The binder, a nanobody, covered a surface made mainly of the two ends of its target, UPF0235 protein H3C57_05075 from Gammaproteobacteria. Every structure and binding change described here came from computation, and none was observed experimentally.

Target: MAARPELLCGRWENDCLVLPVRVRARTRRLELGAPRAGRLQLSLTAPPLDGRANAQAQELLADHFGVNASRISLVQGASSRDKLFRIDAPSRLPPQLLQA

Starting nanobody: QVQLQESGGGLVQAGGSLRLSCAASGRTASIYNMGWFRQAPGKEREFVATVHRNYGVAVYADFVKGRFTLSRDNAKNMVYLQMNSLKPEDTAVYYCGAGGRNFVGLKPKYYDYWGQGTQVTVSS

Computed backbone of the complex, before any changes:
Amino acid sequence: MAARPELLCGRWENDCLVLPVRVRARTRRLELGAPRAGRLQLSLTAPPLDGRANAQAQELLADHFGVNASRISLVQGASSRDKLFRIDAPSRLPPQLLQA
Amino acid sequence: QVQLQESGGGLVQAGGSLRLSCAASGRTASIYNMGWFRQAPGKEREFVATVHRNYGVAVYADFVKGRFTLSRDNAKNMVYLQMNSLKPEDTAVYYCGAGGRNFVGLKPKYYDYWGQGTQVTVSS
């Protein structure tokens, strides 16, 4: 029962959403922003140290897409601000992904 | 409290069309999502289509494959599901759901209010 709408960024591989993001670490608040230049914008409070920013990004995405964090994997960009995540079978979608 | 009233169900031959309507009343200002789910006997209620109040792009289950169109009239608190090219496997009770959370919910658990359902039967 996959809902696979066309999104402003990201693509579907079966029931998984492959989602490009841009992260900004050490910000004042944890926030899921709107897409910009084909990447969903993430503001993270964690430092970019020892995978802490990556772990926080994973938790933020899990919360907004309605899945356990174990269903989210970092596919590319472990050491980059530009990351690619894979989200298995999201149960909800942030509405900013749908506005053209 | 929000009340939902479905209409438009019925019996139709395969390949035919039906238009379902859902009217919301009560405290409708709190509703973000309005959408349709369906339930065939012995199955769980499954997502069909939804549309967010502020983001008018409808979201559809994969099995829809362009056959259904969901529209929403915020001024009238109505949603409509135009169902074309109907197949016997579309036979189910169709439920209108409404949710007050500001995201696009793809599962029944995100919908707090439900109509009574309207039967759609597609004969071969």

Residues are numbered sequentially along each chain, not by an antibody scheme. Substitutions were always in the nanobody, mostly in its binding loops (CDRs), and each design was built on the running best and compared with it.

## Design 1: positions 57 and 103

The substitutions were V to P at position 57 in CDR2 and F to M at position 103 in CDR3. V57 had grazed the target's L98, and F103 had rested against its R92. On this prediction, the pair would make binding much weaker. No reliable pose emerged. Proline may have strained CDR2, but the two effects could not be separated.

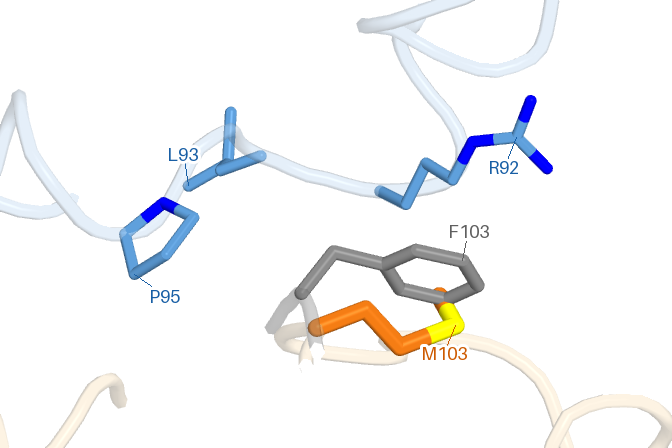
F to M at position 103, overlaid on the earlier pose near R92, L93 and P95, with the old side chain gray, the new one orange and target residues blue. Each close-up shows one of several predicted models, with close polar atoms joined by dashes; the text goes by what most predictions agree on, which may be fewer bonds.

## Design 2: positions 104, 106 and 110

CDR3 received V to P at position 104, L to E at 106 and Y to V at 110. V104 and L106 had made backbone hydrogen bonds with the target's L93 and S91, respectively, while Y110 had hydrogen-bonded to S91 and R92. Per the model, these changes probably lowered affinity sharply. The binder could not be placed confidently. Proline lacks a backbone amide hydrogen, and glutamate put a charge where leucine had met the target's nonpolar A3 and L93, so either could have hurt.

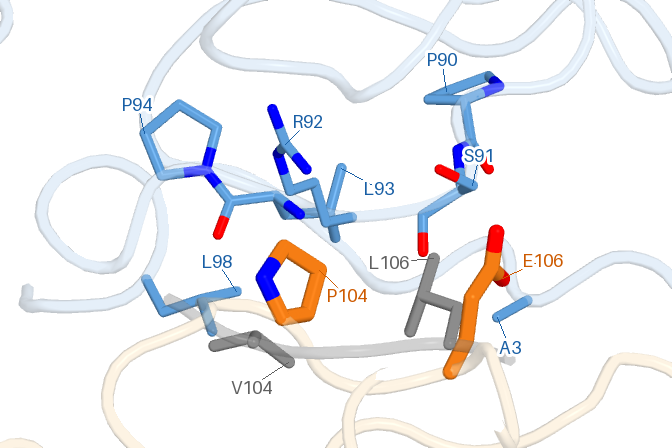
L to E at position 106 and V to P at 104, overlaid on the earlier pose near target S91, L93 and L98.

## Design 3: positions 59, 106 and 107

This design combined V to I at position 59 in CDR2, L to M at 106 and K to H at 107. V59 had touched the target's P5 and L98, L106 its A3, S91 and L93, and K107 its S91. With these substitutions, the modelled binder held the target less firmly. I59 and M106 kept the old contacts, and M106 added R92, but H107 only brushed S91 and the binder's V104 lost the target's P95. Even conservative changes may have disturbed the fit.

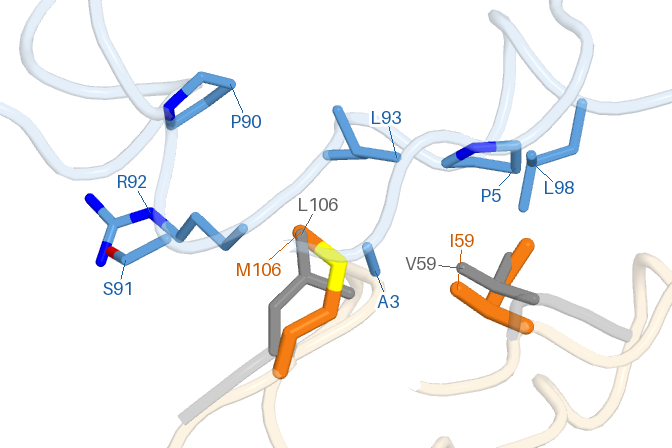
L to M at position 106 and V to I at 59, with target A3, P5, L93 and L98.

## Design 4: positions 59, 102 and 105

V to I at position 59, beside the target's P5 and L98, came with N to Y at 102 and G to T at 105. N102 had skimmed the target's P95, and G105 its S91 and R92. On this prediction, the combination would weaken binding greatly. No dependable pose resulted. Glycine permits backbone angles that threonine resists, so CDR3 may have changed shape.

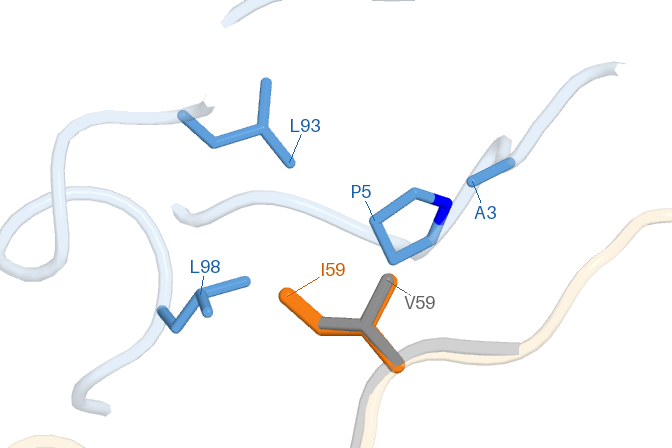
V to I at position 59, overlaid on the earlier pose near target P5 and L98.

## Design 5: positions 103 and 106

F to Y at position 103 and L to D at 106 replaced side chains lying against the target's R92 and its A3, S91 and L93, respectively. Per the model, this probably lowered affinity. Y103 hydrogen-bonded to the target's D63, while D106 bonded to the backbone of A2 and A3 but left S91 and L93. The binder's framework residues F47 and D62 also lost contacts with the target's N-terminus. The new polar bonds apparently did not repay those losses.

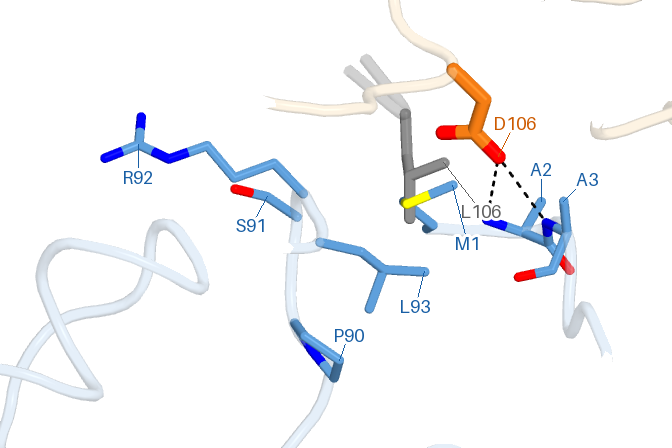
L to D at position 106, with target M1, A2, A3, S91 and L93.

## Design 6: positions 103 and 110

The changes were F to L at position 103 and Y to L at 110. Both rings had leaned on the target's R92, and Y110 had hydrogen-bonded to S91 and R92. With the leucines, the binder was predicted to hold the target far less firmly. Both still touched R92, but the hydrogen bonds from position 110 disappeared, a plausible cause of the drop.

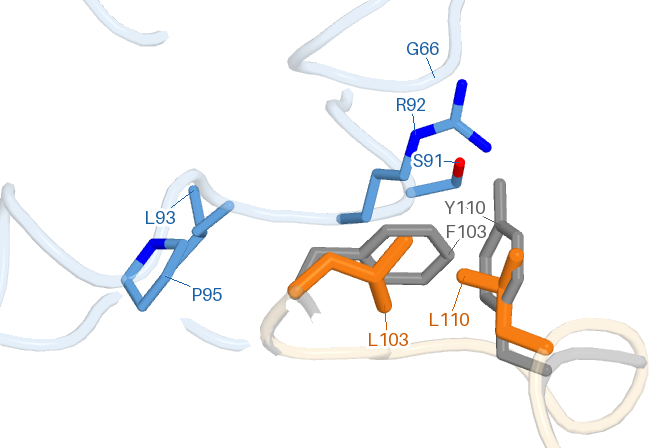
Y to L at position 110 and F to L at 103, with target S91 and R92.

## Design 7: positions 55, 59 and 103

Y to A at position 55 in CDR2 joined V to S at 59 and F to V at 103. On the target, Y55 had covered P95 and Q96, V59 had met P5 and L98, and F103 had met R92. On this prediction, binding would become much weaker. The model found no convincing pose. Shrinking all three side chains may have removed too much nonpolar surface.

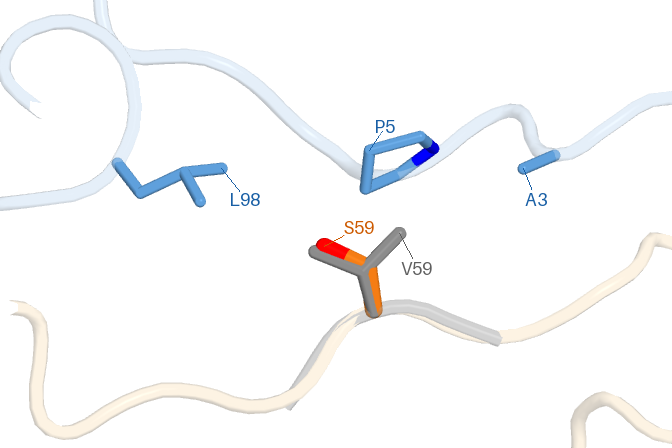
V to S at position 59, overlaid on the earlier pose near target A3, P5 and L98.

## Design 8: positions 104 and 106

V to I at position 104 was paired with L to S at 106. V104 had sat against the target's P95 and L98, and L106 against its A3, S91 and L93. Per the model, the pair probably cut affinity steeply. The pose was too uncertain to interpret, though small, polar serine could hardly have reproduced leucine's packing.

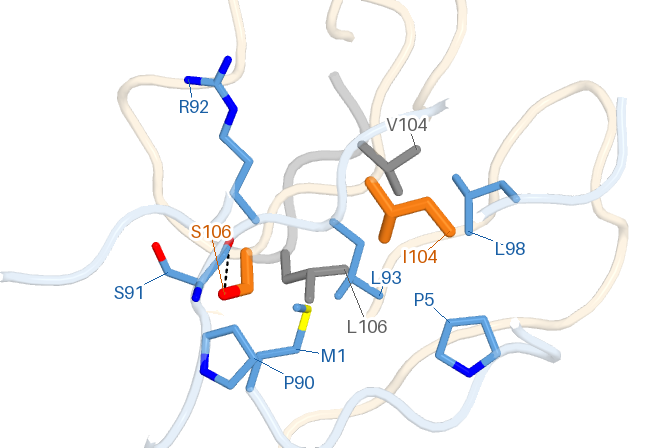
V to I at position 104 and L to S at 106, with target S91, L93 and L98.

## Design 9: positions 103 and 107

F to K at position 103 and K to T at 107 altered residues touching the target's R92 and S91, respectively. With these changes, the computed hold on the target was much looser. K103 hydrogen-bonded to the target's H64 but lay against R92, where like charges may have repelled. T107 scarcely reached S91, and the binder's F47, D62 and L106 lost packing at the target's N-terminus.

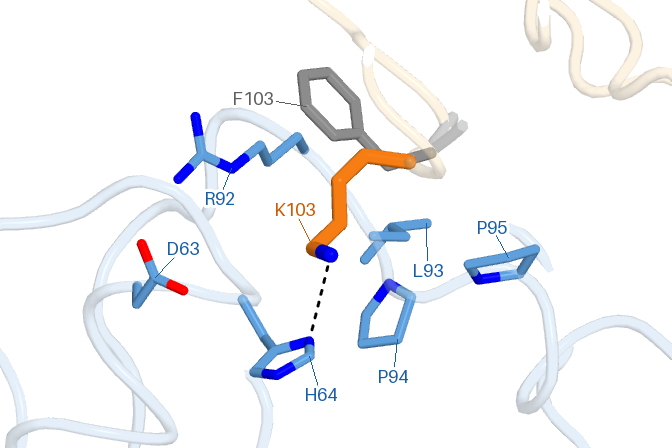
F to K at position 103, with target D63, H64 and R92.

## Design 10: positions 104 and 107

Here V to I at position 104 accompanied K to S at 107. V104 had contacted the target's P95 and L98, and K107 its S91. On this prediction, the pair would make binding stronger, and it became the running best. I104 kept its backbone bond to L93 and added packing against that residue, while S107 barely met S91. The extra methylene may have filled the nonpolar patch better, although neither substitution was tested alone. In hindsight, serine at 106 looked the likelier problem in design 8.

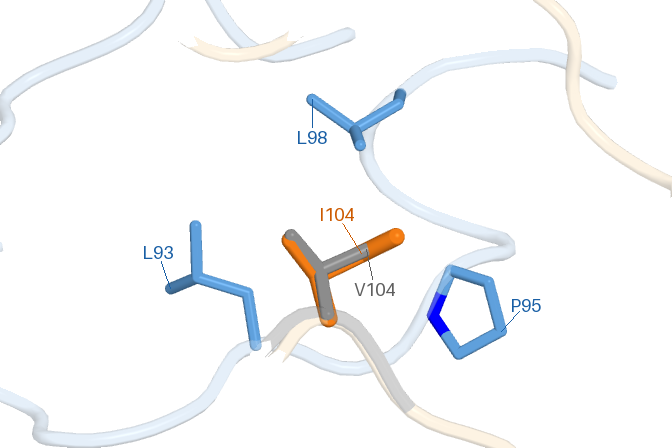
V to I at position 104, with target L93, P95 and L98.

## Design 11: positions 55 and 59

CDR2 received Y to F at position 55 and V to L at 59. Y55 had lain on the target's P95 and Q96, and V59 on its P5 and L98. Per the model, this probably reduced affinity greatly. The pose shifted: F55 spread over P95, L98, Q99 and A100, L59 lost L98, and framework contacts with the target's A3 and R4 were lost. A local gain seemed to come at the expense of the wider fit.

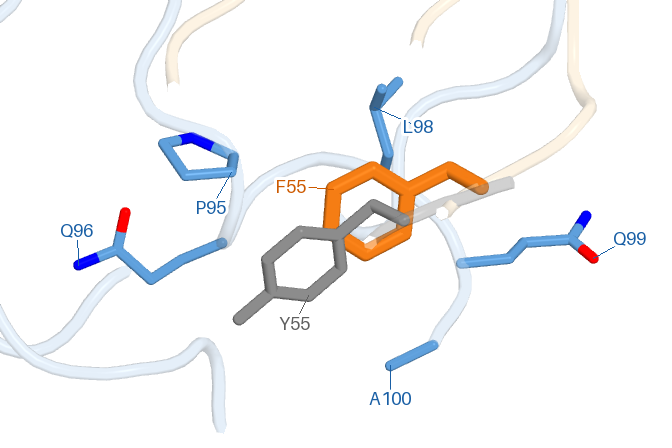
Y to F at position 55, with target P95, Q96, L98, Q99 and A100.

## Design 12: positions 55 and 110

The substitutions were Y to T at position 55 and Y to N at 110. Y55 had touched the target's P95 and Q96, and Y110 had hydrogen-bonded to S91 and R92. With both, the modelled binder held the target more firmly, making this the running best. T55 merely grazed A100, while N110 kept the bonds and added one to the backbone of S91. The binder's S107 and K109 gained hydrogen bonds to the target's backbone at S91 and G66, and V57 traded Q99 for L98. Smaller polar side chains perhaps let CDR3 settle closer.

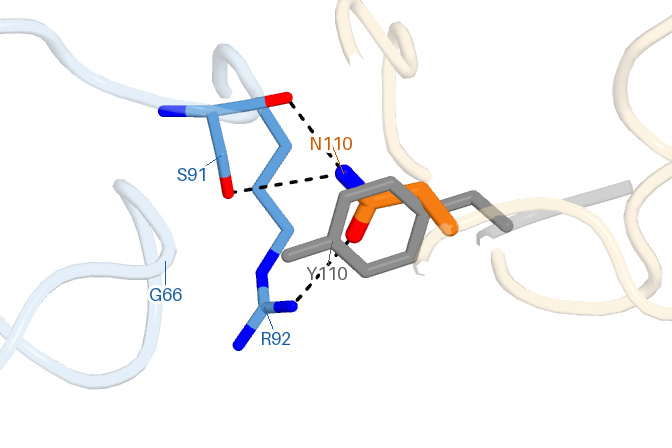
Y to N at position 110, with target G66, S91 and R92.

## Design 13: positions 33, 102 and 103

N to I at position 33 in CDR1 came with N to D at 102 and F to I at 103. N33 had no lasting target contact, N102 had skimmed the target's P95, and F103 by now touched H64 and R92. On this prediction, the trio would strengthen binding, and it became the running best. I33 stayed clear of the target, D102 still skimmed P95, and I103 kept only R92. The binder's D62 gained packing on A3, while N110 lost a bond to S91. These contacts did not explain the gain.

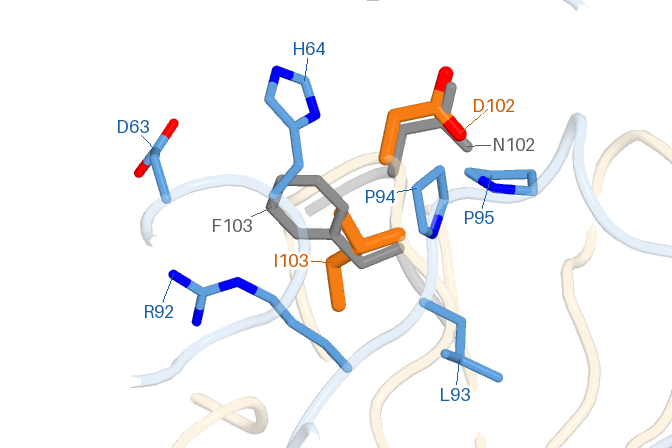
F to I at position 103 and N to D at 102, with target H64, R92 and P95.

## Design 14: positions 103, 106 and 110

This design carried I to M at position 103, L to V at 106 and N to I at 110. I103 had touched the target's R92, L106 its S91 and L93, and N110 had hydrogen-bonded to S91 and R92. Per the model, affinity probably fell steeply. No trustworthy pose remained. Isoleucine's side chain could not supply asparagine's bonds, and valine may have been too short for L93.

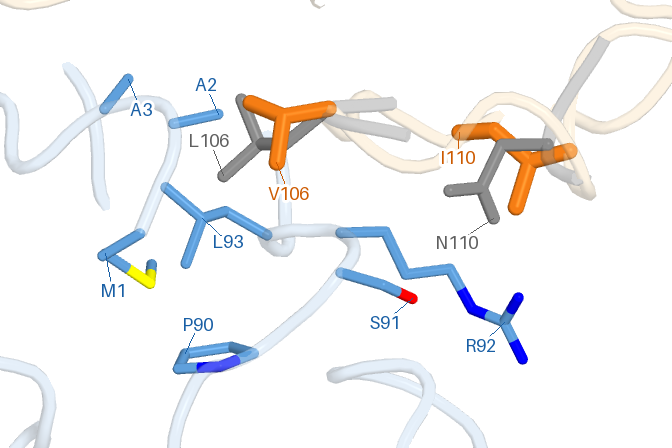
L to V at position 106 and N to I at 110, overlaid on the earlier pose near target S91, R92 and L93.

## Design 15: positions 105 and 110

G to S at position 105 and N to F at 110 both lay by the target's S91 and R92, which G105 had brushed and N110 had hydrogen-bonded to. With this pair, the predicted hold was far weaker. The binder's placement was unresolved. Phenylalanine offered no polar group, and serine may have constrained the loop.

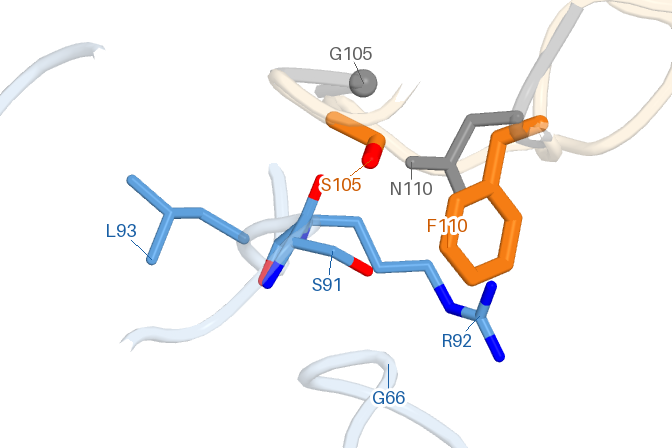
N to F at position 110 and G to S at 105, overlaid on the earlier pose near target S91 and R92.

## Design 16: positions 52, 105 and 106

H to I at position 52 in CDR2 joined G to Q at 105 and L to W at 106. On the target, H52 had met P95, G105 had grazed S91 and R92, and L106 had rested on S91 and L93. On this prediction, binding would be much weaker. No pose was credible, possibly because glutamine and tryptophan crowded CDR3 against the target.

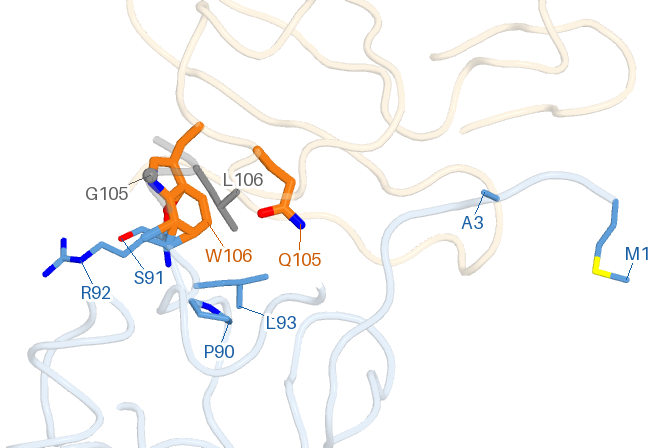
L to W at position 106 and G to Q at 105, overlaid on the earlier pose near target S91, R92 and L93.

## Design 17: positions 102 and 106

The changes were D to T at position 102, which had lightly touched the target's P95, and L to A at 106, which had lain against its S91 and L93. Per the model, they probably lowered affinity markedly. The pose was again uncertain. Alanine likely left a gap beside L93.

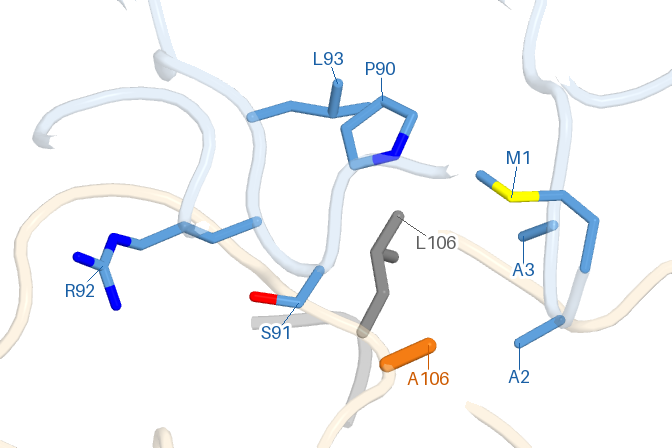
L to A at position 106, overlaid on the earlier pose near target S91 and L93.

## The resulting nanobody

Design 13 was the overall best, carrying I33, T55, D102, I103, I104, S107 and N110. It was predicted to bind far better than the starting nanobody, with a confidently modelled interface.

Final sequence: QVQLQESGGGLVQAGGSLRLSCAASGRTASIYIMGWFRQAPGKEREFVATVHRNTGVAVYADFVKGRFTLSRDNAKNMVYLQMNSLKPEDTAVYYCGAGGRDIIGLSPKNYDYWGQGTQVTVSS

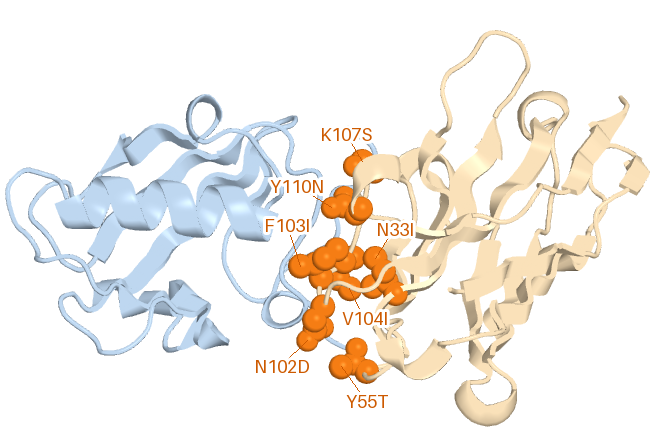
The whole final complex, with the target pale blue, the binder pale orange and side chains that differ from the start as orange spheres.

Because substitutions always came in groups, the preferences at single positions remained inferences. The predictions favored a CDR3 that followed the target's S91 to L93, making backbone hydrogen bonds through binder positions 104, 106 and 107. They favored isoleucine at 104 against the target's L93 and L98, leucine at 106 against L93, isoleucine at 103 against R92, and a hydrogen-bonding side chain such as asparagine at 110 for S91 and R92.

Around that core, the binder's H52, V57 and V59 covered the target's P95, L98 and P5, while position 55 needed no large ring. Framework F47 and D62 met the target's N-terminus, with D62 forming a salt bridge to R4. The binder's R101 paired with the target's D63, despite lying near the like-charged R92, and K109 bonded to the backbone of G66.

The predictions disfavored every design that replaced the binder's V59, G105 or L106, or put a nonpolar residue at 110. They also argued against lysine facing the target's R92, and against new contacts gained at the cost of the framework's hold on the target's N-terminus.